The binder covers a patch of helices, a short stretch of strand and adjoining loops, where nonpolar side chains lie among polar and charged ones. This surface belongs to a LytR/AlgR family response regulator transcription factor from Sphingobacterium thalpophilum.

Target sequence, possibly a single domain: MIRIGTPEAARPFSSARQAGYPGRIFLEKGGRLIKVNVPEITYLRADRDYTWIYTTDSSAYLSNHGIGVLSQRLDPDKFMRVHRSYMVNLEHVQELYRDVRRFYLLVSGEIEIGVGKQYVPMVRELIF

The binder is a nanobody, whose framework carries the loops CDR1, CDR2 and CDR3.

Starting sequence: EVQLVESGGGLVQAGGSLRLSCVASGINYNFNAAAWYRQPPGNERDWVATIYLSLKVYADSVKGRFTVSRDNAKNTLYLQMNSLEPEDTATYYCWDANFLIWGQGTLVTVSS

Co-folded model of the target and the binder:
Amino acid sequence: MIRIGTPEAARPFSSARQAGYPGRIFLEKGGRLIKVNVPEITYLRADRDYTWIYTTDSSAYLSNHGIGVLSQRLDPDKFMRVHRSYMVNLEHVQELYRDVRRFYLLVSGEIEIGVGKQYVPMVRELIF
Amino acid sequence: EVQLVESGGGLVQAGGSLRLSCVASGINYNFNAAAWYRQPPGNERDWVATIYLSLKVYADSVKGRFTVSRDNAKNTLYLQMNSLEPEDTATYYCWDANFLIWGQGTLVTVSS
């Protein structure tokens, strides 16, 4: 029931931070609210009107918010939408592959995510 | 539900300038990842510019002439177009990366 990006129900205490993005949030799993450190989120995956949120310990949490809504509530310096169905935590992107026309990201050493066409201009700027 | 509405298009002489606006309706909206596209008559939609946070990236054909910007207090994305050429004639669309939505477009016609 409790969803990522539900500020009034799951919001951590307000810090003096300018951006207002929480460092810890509550996510529902198994009927319980689990406190999750936001930096440990590795990527998010859209599933129809829901979003799966994955963490470093290979846990997965289901949010009732769509990935577009969640993208507004996570720190955009850390979380980048790279595909219509995926948002990644840039701190957990280990490899960026490219071929002639496409980019792929390797996240947490396990999941390969293709970069959607409209997202390529911003992802290209990660390459020096 | 978020809707994007472009405005500011029109007829302009070559060498002139226009400023396009894209206003997002809805509460709690930020243009932190957005883009402008254009569709010349009889052609496919082409990428023009992307804004991601402070990062601004442009298609080669518009670099130095176009500038993308935003004002999140007004839920508005802008495209400043300078030194316009007839080849810039197109319907211009804004696109939001977070909600995967397009505006209805605003027509820009550049006469020689």
């Amino acid at each position: 029931m409790i969803r990522i990006g539900t500020p009034e129900a799951a919001r951590p205490f307000s810090s003096a931070r300018q951006a207002g993005y929480p460092g810890r949030i509550f996510l529902e799993k198994g009927g319980r609210l689990i406190k999750v450190n936001v930096p440990e989120i590795t990527y998010l995956r859209a599933d129809r009107d829901y979003t799966w949120i994955y963490t470093t310990d290979s846990s997965a949490y289901l949010s009732n918010h769509g990935i577009g809504v969640l993208s507004q509530r996570l720190d955009p310096d850390k979380f980048m939408r790279v595909h219509r169905s995926y948002m990644v935590n840039l701190e957990h992107v280990q490899e960026l592959y490219r071929d002639v026309r496409r980019f792929y990201l390797l996240v947490s050493g396990e999941i390969e995510i293709g970069v959607g066409k409209q997202y390529v201009p911003m992802v290209r700027e990660l390459i020096f | 539900e978020v809707q994007l509405v472009e405005s500011g298009g029109g007829l302009v002489q070559a060498g002139g300038s226009l400023r396009l606006s894209c206003v997002a309706s809805g509460i709690n909206y930020n243009f932190n990842a957005a883009a402008w596209y254009r569709q010349p008559p009889g052609n496919e939609r082409d990428w023009v510019a992307t804004i991601y946070l402070s990062l601004k990236v442009y298609a080669d054909s518009v670099k130095g002439r176009f500038t993308v910007s935003r004002d999140n207090a007004k839920n508005t994305l802008y495209l400043q177009m300078n030194s316009l050429e007839p080849e810039d004639t197109a319907t211009y669309y804004c696109w939001d990366a977070n909600f995967l939505i397009w505006g209805q477009g605003t027509l820009v016609t550049v006469s020689s």

All structures and outcomes here are computed predictions, not laboratory measurements. Numbering is sequential along each chain and follows no antibody scheme. Residues belong to the binder unless marked as the target's.

## Design 1: Asn30Lys

Is Asn30Lys beneficial, detrimental or neutral? Neutral, by prediction. This CDR1 residue hydrogen-bonds to target Gln72 through its backbone, which lysine can do too. The starting design stays.

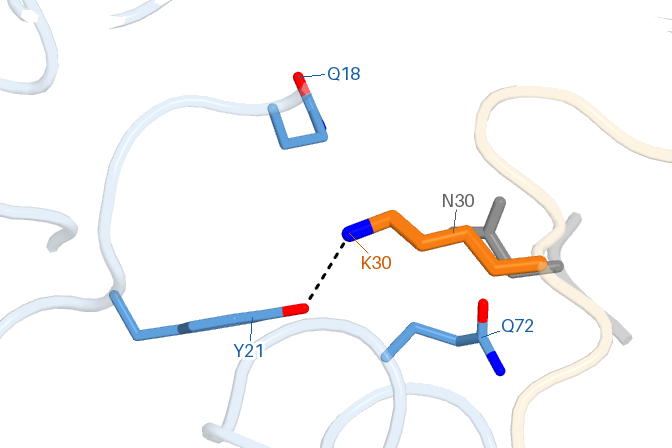
Asn30Lys, with the old side chain gray, the new one orange, and target Gln18, Tyr21 and Gln72 blue. Only one of the repeated predictions is pictured each time, with dashes for its possible hydrogen bonds; the text goes by what most predictions agree on, which may be fewer bonds.

## Design 2: Leu53Val

What's the likely effect of Leu53Val? A predicted gain in binding. In CDR2, leucine rests against target Pro76 and Asp77, while the shorter valine meets only the proline. It may help to keep a nonpolar group off the charged aspartate. Val53 is carried forward.

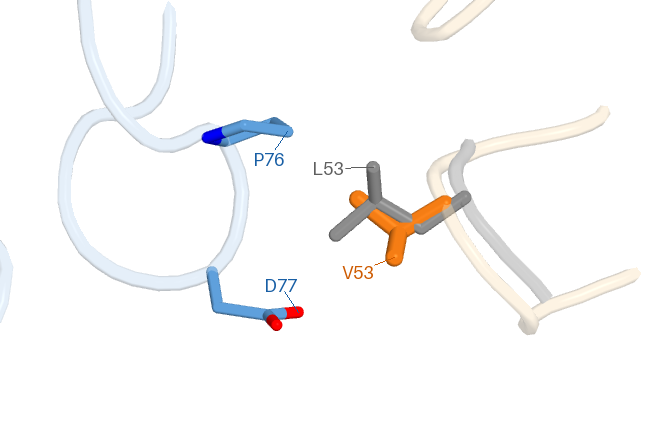
Leu53Val beside target Pro76 and Asp77.

## Design 3: Asn30Lys with Val53

With Val53 in place, does Asn30Lys gain or lose affinity? Likely neither; predicted affinity holds. The backbone bond to target Gln72 again survives, and Asn30 stays.

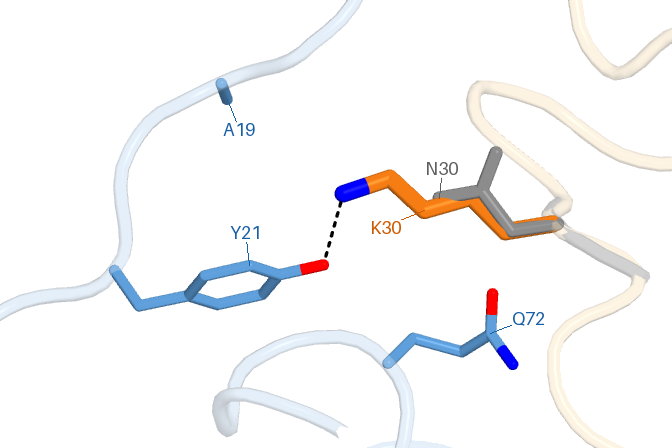
Asn30Lys with target Ala19, Tyr21 and Gln72.

## Design 4: Asn98Asp

How does Asn98Asp rate for binding? Beneficial, the prediction suggests. In CDR3, asparagine touches and hydrogen-bonds to target Ser71, while its backbone bonds to target Arg81. Aspartate keeps those bonds, sits less snugly against the serine, and adds a hydrogen bond to target Gln72. Its carboxylate is a strong acceptor, which may suit these polar neighbors. Asp98 joins Val53 in the best design so far.

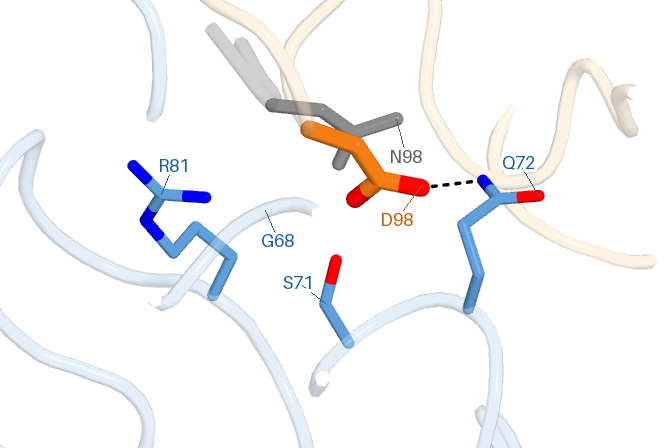
Asn98Asp among target Gly68, Ser71, Gln72 and Arg81.

## Design 5: Leu55Met

Would you call Leu55Met beneficial, detrimental or neutral? Neutral, as modelled. Either side chain lies against target Glu125 from CDR2, so methionine's flexibility seems to add little. Leu55 stays.

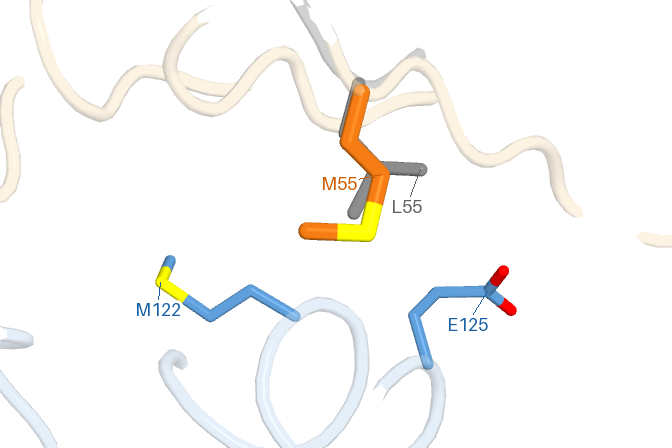
Leu55Met near target Met122 and Glu125.

## Design 6: Tyr52Thr and Ala97Ser

What's the likely effect of Tyr52Thr with Ala97Ser? A large predicted loss in binding. Tyr52, in CDR2, hydrogen-bonds to the target backbone at Pro76 and Phe79 and lies against target Met80 and Met122. The short threonine keeps only the Met122 contact.

In CDR3, serine preserves alanine's backbone bonds to target Arg81 and Tyr119 and its contact with that tyrosine. Suspicion falls on position 52, though this design cannot separate the replacements. Neither is kept.

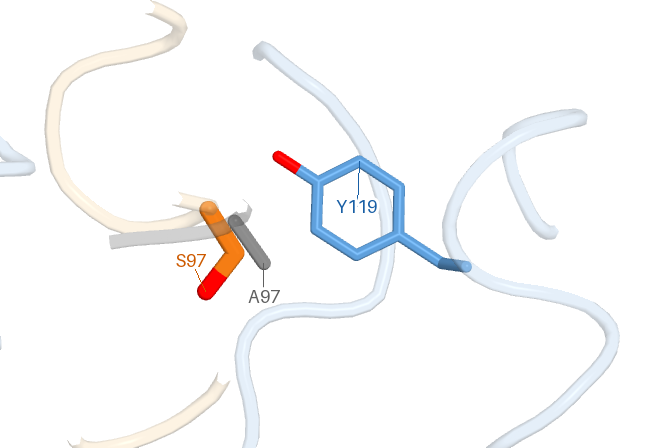
Ala97Ser beside target Tyr119.

## Design 7: Tyr52Arg and Ala97Val

Is Tyr52Arg with Ala97Val likely to gain or lose affinity? It is expected to lose a great deal. Arginine still reaches the target's Pro76 backbone, Met80 and Met122, but drops the bond to target Phe79. Valine gives up the backbone bond to target Tyr119 while adding contact with target Arg81 and Met122, and Leu100 now touches that arginine too. A charge between methionines or crowding at position 97 could be responsible. Neither replacement is kept.

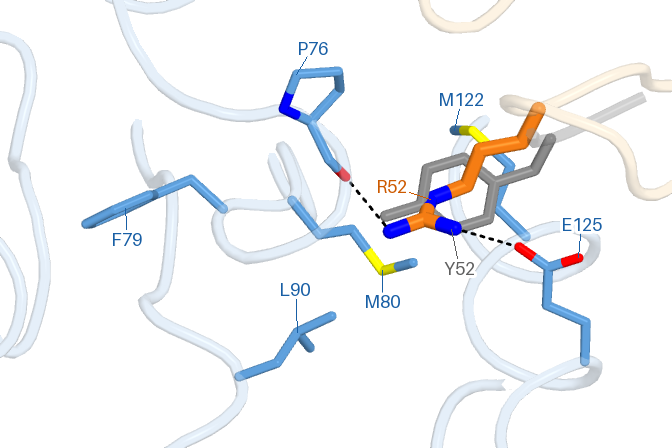
Tyr52Arg with target Pro76, Phe79, Met80 and Met122.

## Design 8: Tyr52Ile

How does Tyr52Ile rate on its own? Very harmful to predicted binding. The binder cannot be placed reliably, so its new contacts are unknown. Isoleucine lacks the ring that lay against the target's methionines and the hydroxyl that reached its backbone, which plausibly explains the loss. Tyr52 stays.

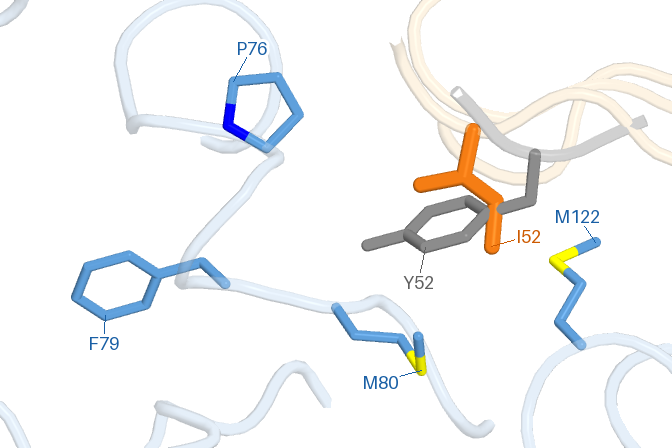
Tyr52Ile with target Pro76, Phe79, Met80 and Met122.

## Design 9: Ala97Ile and Leu100Phe

Are Ala97Ile and Leu100Phe together beneficial, detrimental or neutral? Detrimental, by prediction. Isoleucine presses against target Arg81, Tyr119 and Met122 but loses alanine's backbone hydrogen bonds. Further along CDR3, phenylalanine keeps leucine's contact with target Arg84 and adds target Gln118 and Tyr119. Extra bulk may push the loop out of bonding position, though neither replacement can be blamed alone. Both are dropped.

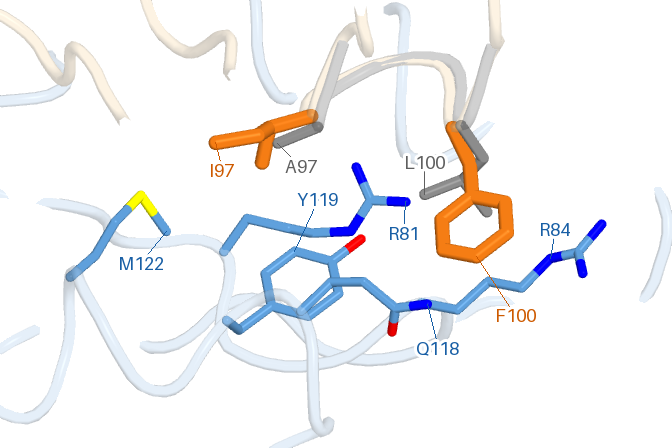
Ala97Ile and Leu100Phe among target Arg81, Arg84, Gln118, Tyr119 and Met122.

## Design 10: Thr50Ile

What's the likely effect of Thr50Ile? A loss in computed binding. This CDR2 threonine touches target Met122, and isoleucine reaches target Pro121 as well. Added nonpolar contact would ordinarily help, so the contacts leave this result unexplained. Thr50 stays.

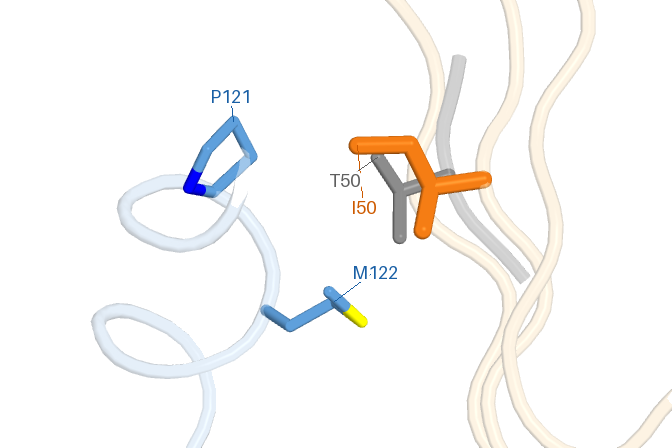
Thr50Ile beside target Pro121 and Met122.

## Design 11: Tyr29Gln

Does Tyr29Gln gain or lose affinity? Probably neither; modelled affinity holds. This CDR1 tyrosine only grazes target Gln72, and glutamine finds no lasting partner, so there was apparently little to lose. Tyr29 stays.

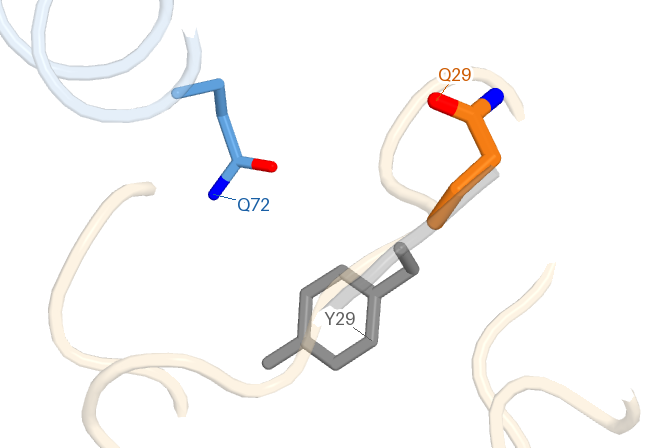
Tyr29Gln with target Gln72.

## Design 12: Tyr52Phe

How does Tyr52Phe rate for binding? Severely harmful, the prediction suggests. Phenylalanine keeps the ring against target Met80 and Met122, and Asp98 gains close contact with target Ser71, but the bonds to the target backbone at Pro76 and Phe79 vanish. Since only the hydroxyl is removed, its hydrogen bonding appears central to this interface. Tyr52 stays.

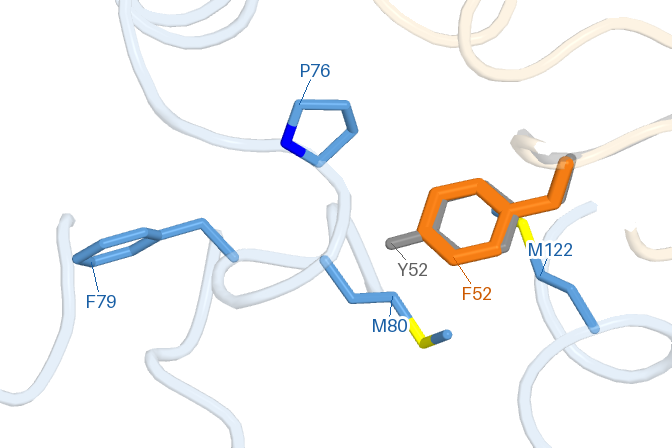
Tyr52Phe with target Pro76, Phe79, Met80 and Met122.

## Design 13: Val53Asp

Is Val53Asp beneficial, detrimental or neutral? Strongly detrimental, as modelled. Valine rests on target Pro76, whereas the variant yields no trustworthy arrangement of the complex. Aspartate would put a charge against that nonpolar ring and might repel target Asp77. Val53 stays.

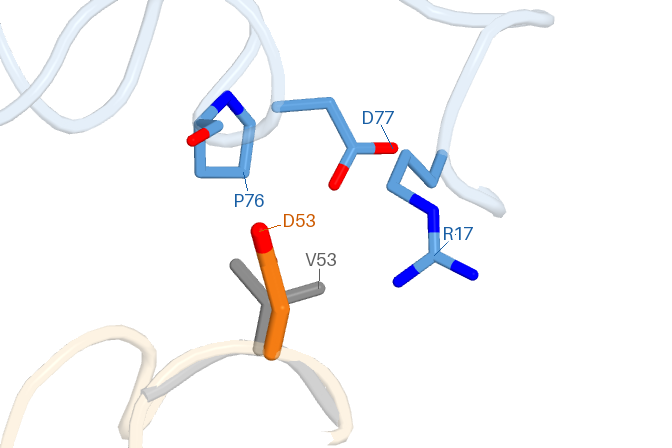
Val53Asp, laid onto the earlier design's pose, with target Arg17, Pro76 and Asp77.

## Design 14: Asn30Gln

What's the likely effect of Asn30Gln? No real change in predicted binding. Glutamine keeps the backbone bond to target Gln72 and adds a hydrogen bond to target Tyr21. Meanwhile, Asp98 trades its bond to target Ser71 for simple contact. These shifts may cancel, or may each matter little. Asn30 stays.

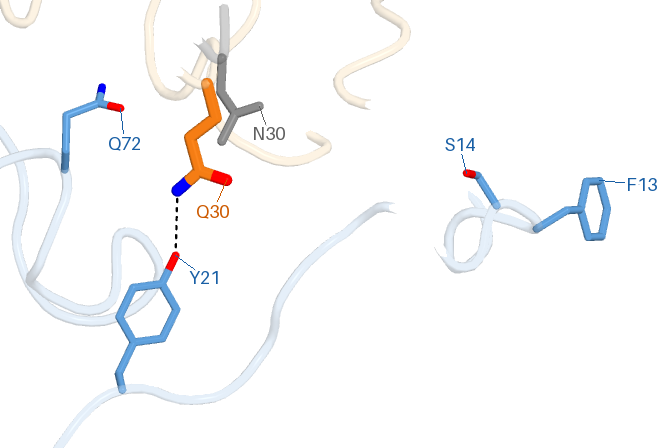
Asn30Gln with target Phe13, Ser14, Tyr21 and Gln72.

## Design 15: Asn28Val

Is Asn28Val likely to gain or lose affinity? Neither; affinity is expected to hold. This CDR1 asparagine has no consistent contact and valine merely brushes target Gln72, suggesting a peripheral position. Asn28 stays.

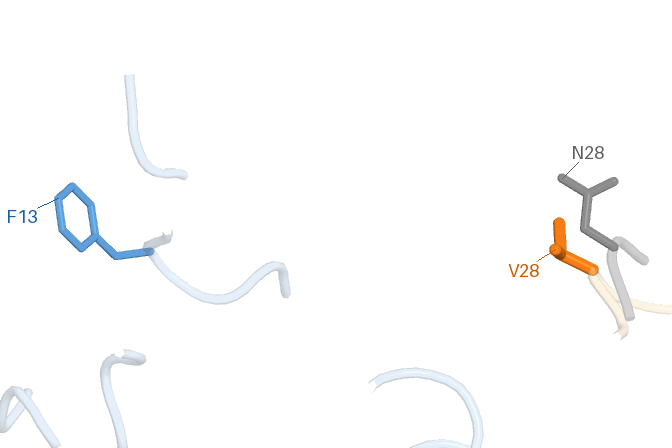
Asn28Val with target Phe13.

## Design 16: Val57Ile and Leu100Ala

How does Val57Ile with Leu100Ala rate? Highly beneficial to predicted binding. Each position keeps its partner: target Glu125 for residue 57 in CDR2, and target Arg84 for residue 100. Elsewhere, framework Trp102 now meets target Gln118, Asp98 swaps its bond to target Ser71 for close contact, and Tyr52 loses its bond to target Phe79.

The smaller alanine may let the binder settle differently, or isoleucine may fill its space better, but neither is tested alone. Both enter the best design so far.

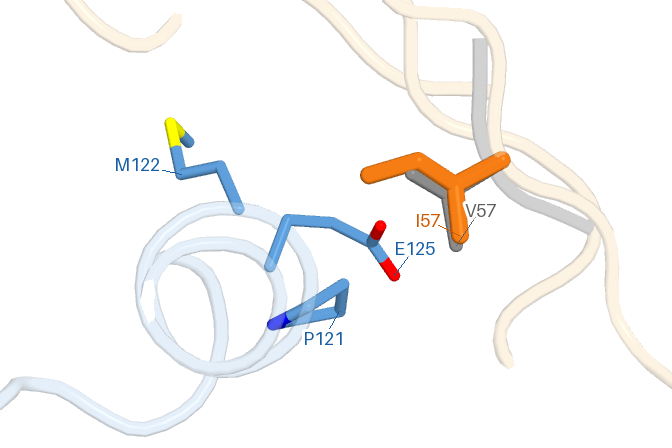
Val57Ile near target Pro121, Met122 and Glu125.

## Design 17: Phe99Leu

Is Phe99Leu beneficial, detrimental or neutral? Detrimental, by prediction. This CDR3 ring lies across target Gly68, Val69 and Gln72. Leucine leaves that helix and only skims target Arg81, while Ala33 loses contact with target Met122. A flat ring probably suits the space over the glycine better than a branched chain. Phe99 stays.

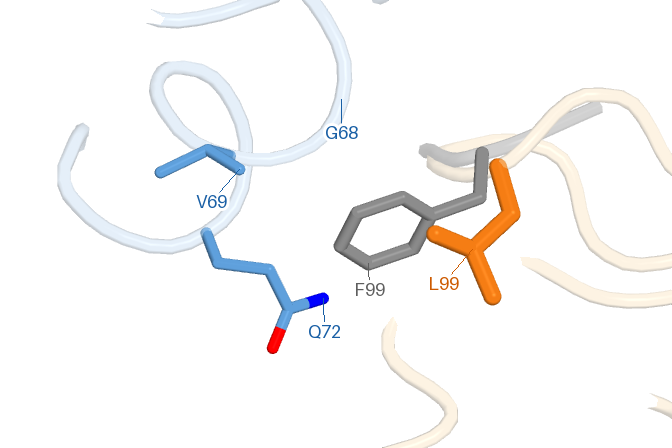
Phe99Leu with target Gly68, Val69 and Gln72.

## What this target wants

The best design overall is design 16, which carries Leu53Val, Val57Ile, Asn98Asp and Leu100Ala and is predicted to bind far better than the start.

Final sequence: EVQLVESGGGLVQAGGSLRLSCVASGINYNFNAAAWYRQPPGNERDWVATIYVSLKIYADSVKGRFTVSRDNAKNTLYLQMNSLEPEDTATYYCWDADFAIWGQGTLVTVSS

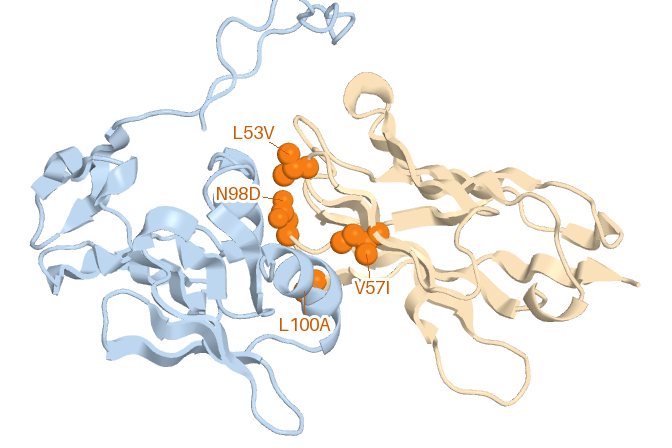
The final complex, with the target pale blue, the binder pale orange and the side chains that differ from the start as orange spheres.

In CDR2, the predictions favor tyrosine at 52, with its ring against target Met80 and Met122 and its hydroxyl bonded to the backbone of target Pro76. Beside it they favor a compact nonpolar residue at 53, and threonine over isoleucine at 50.

In CDR3, they favor aspartate at 98 bonding to target Gln72, and an aromatic ring at 99 on the same helix. Alanine at 97 preserves the backbone bond to target Tyr119. Alanine at 100 and CDR2's isoleucine at 57 are favored as a pair. Tyr37, Trp47, Trp95 and Trp102 cover the target helix around Gln118 and Pro121, though their importance is untested.

The predictions argue against removing the hydroxyl at 52, placing a negative charge at 53 or losing the ring at 99. Bulk at 97 also looks risky, although it appears only alongside other replacements. The changes tried at 28, 29, 30 and 55 make little predicted difference, and extra contact alone is no guarantee of better predicted binding.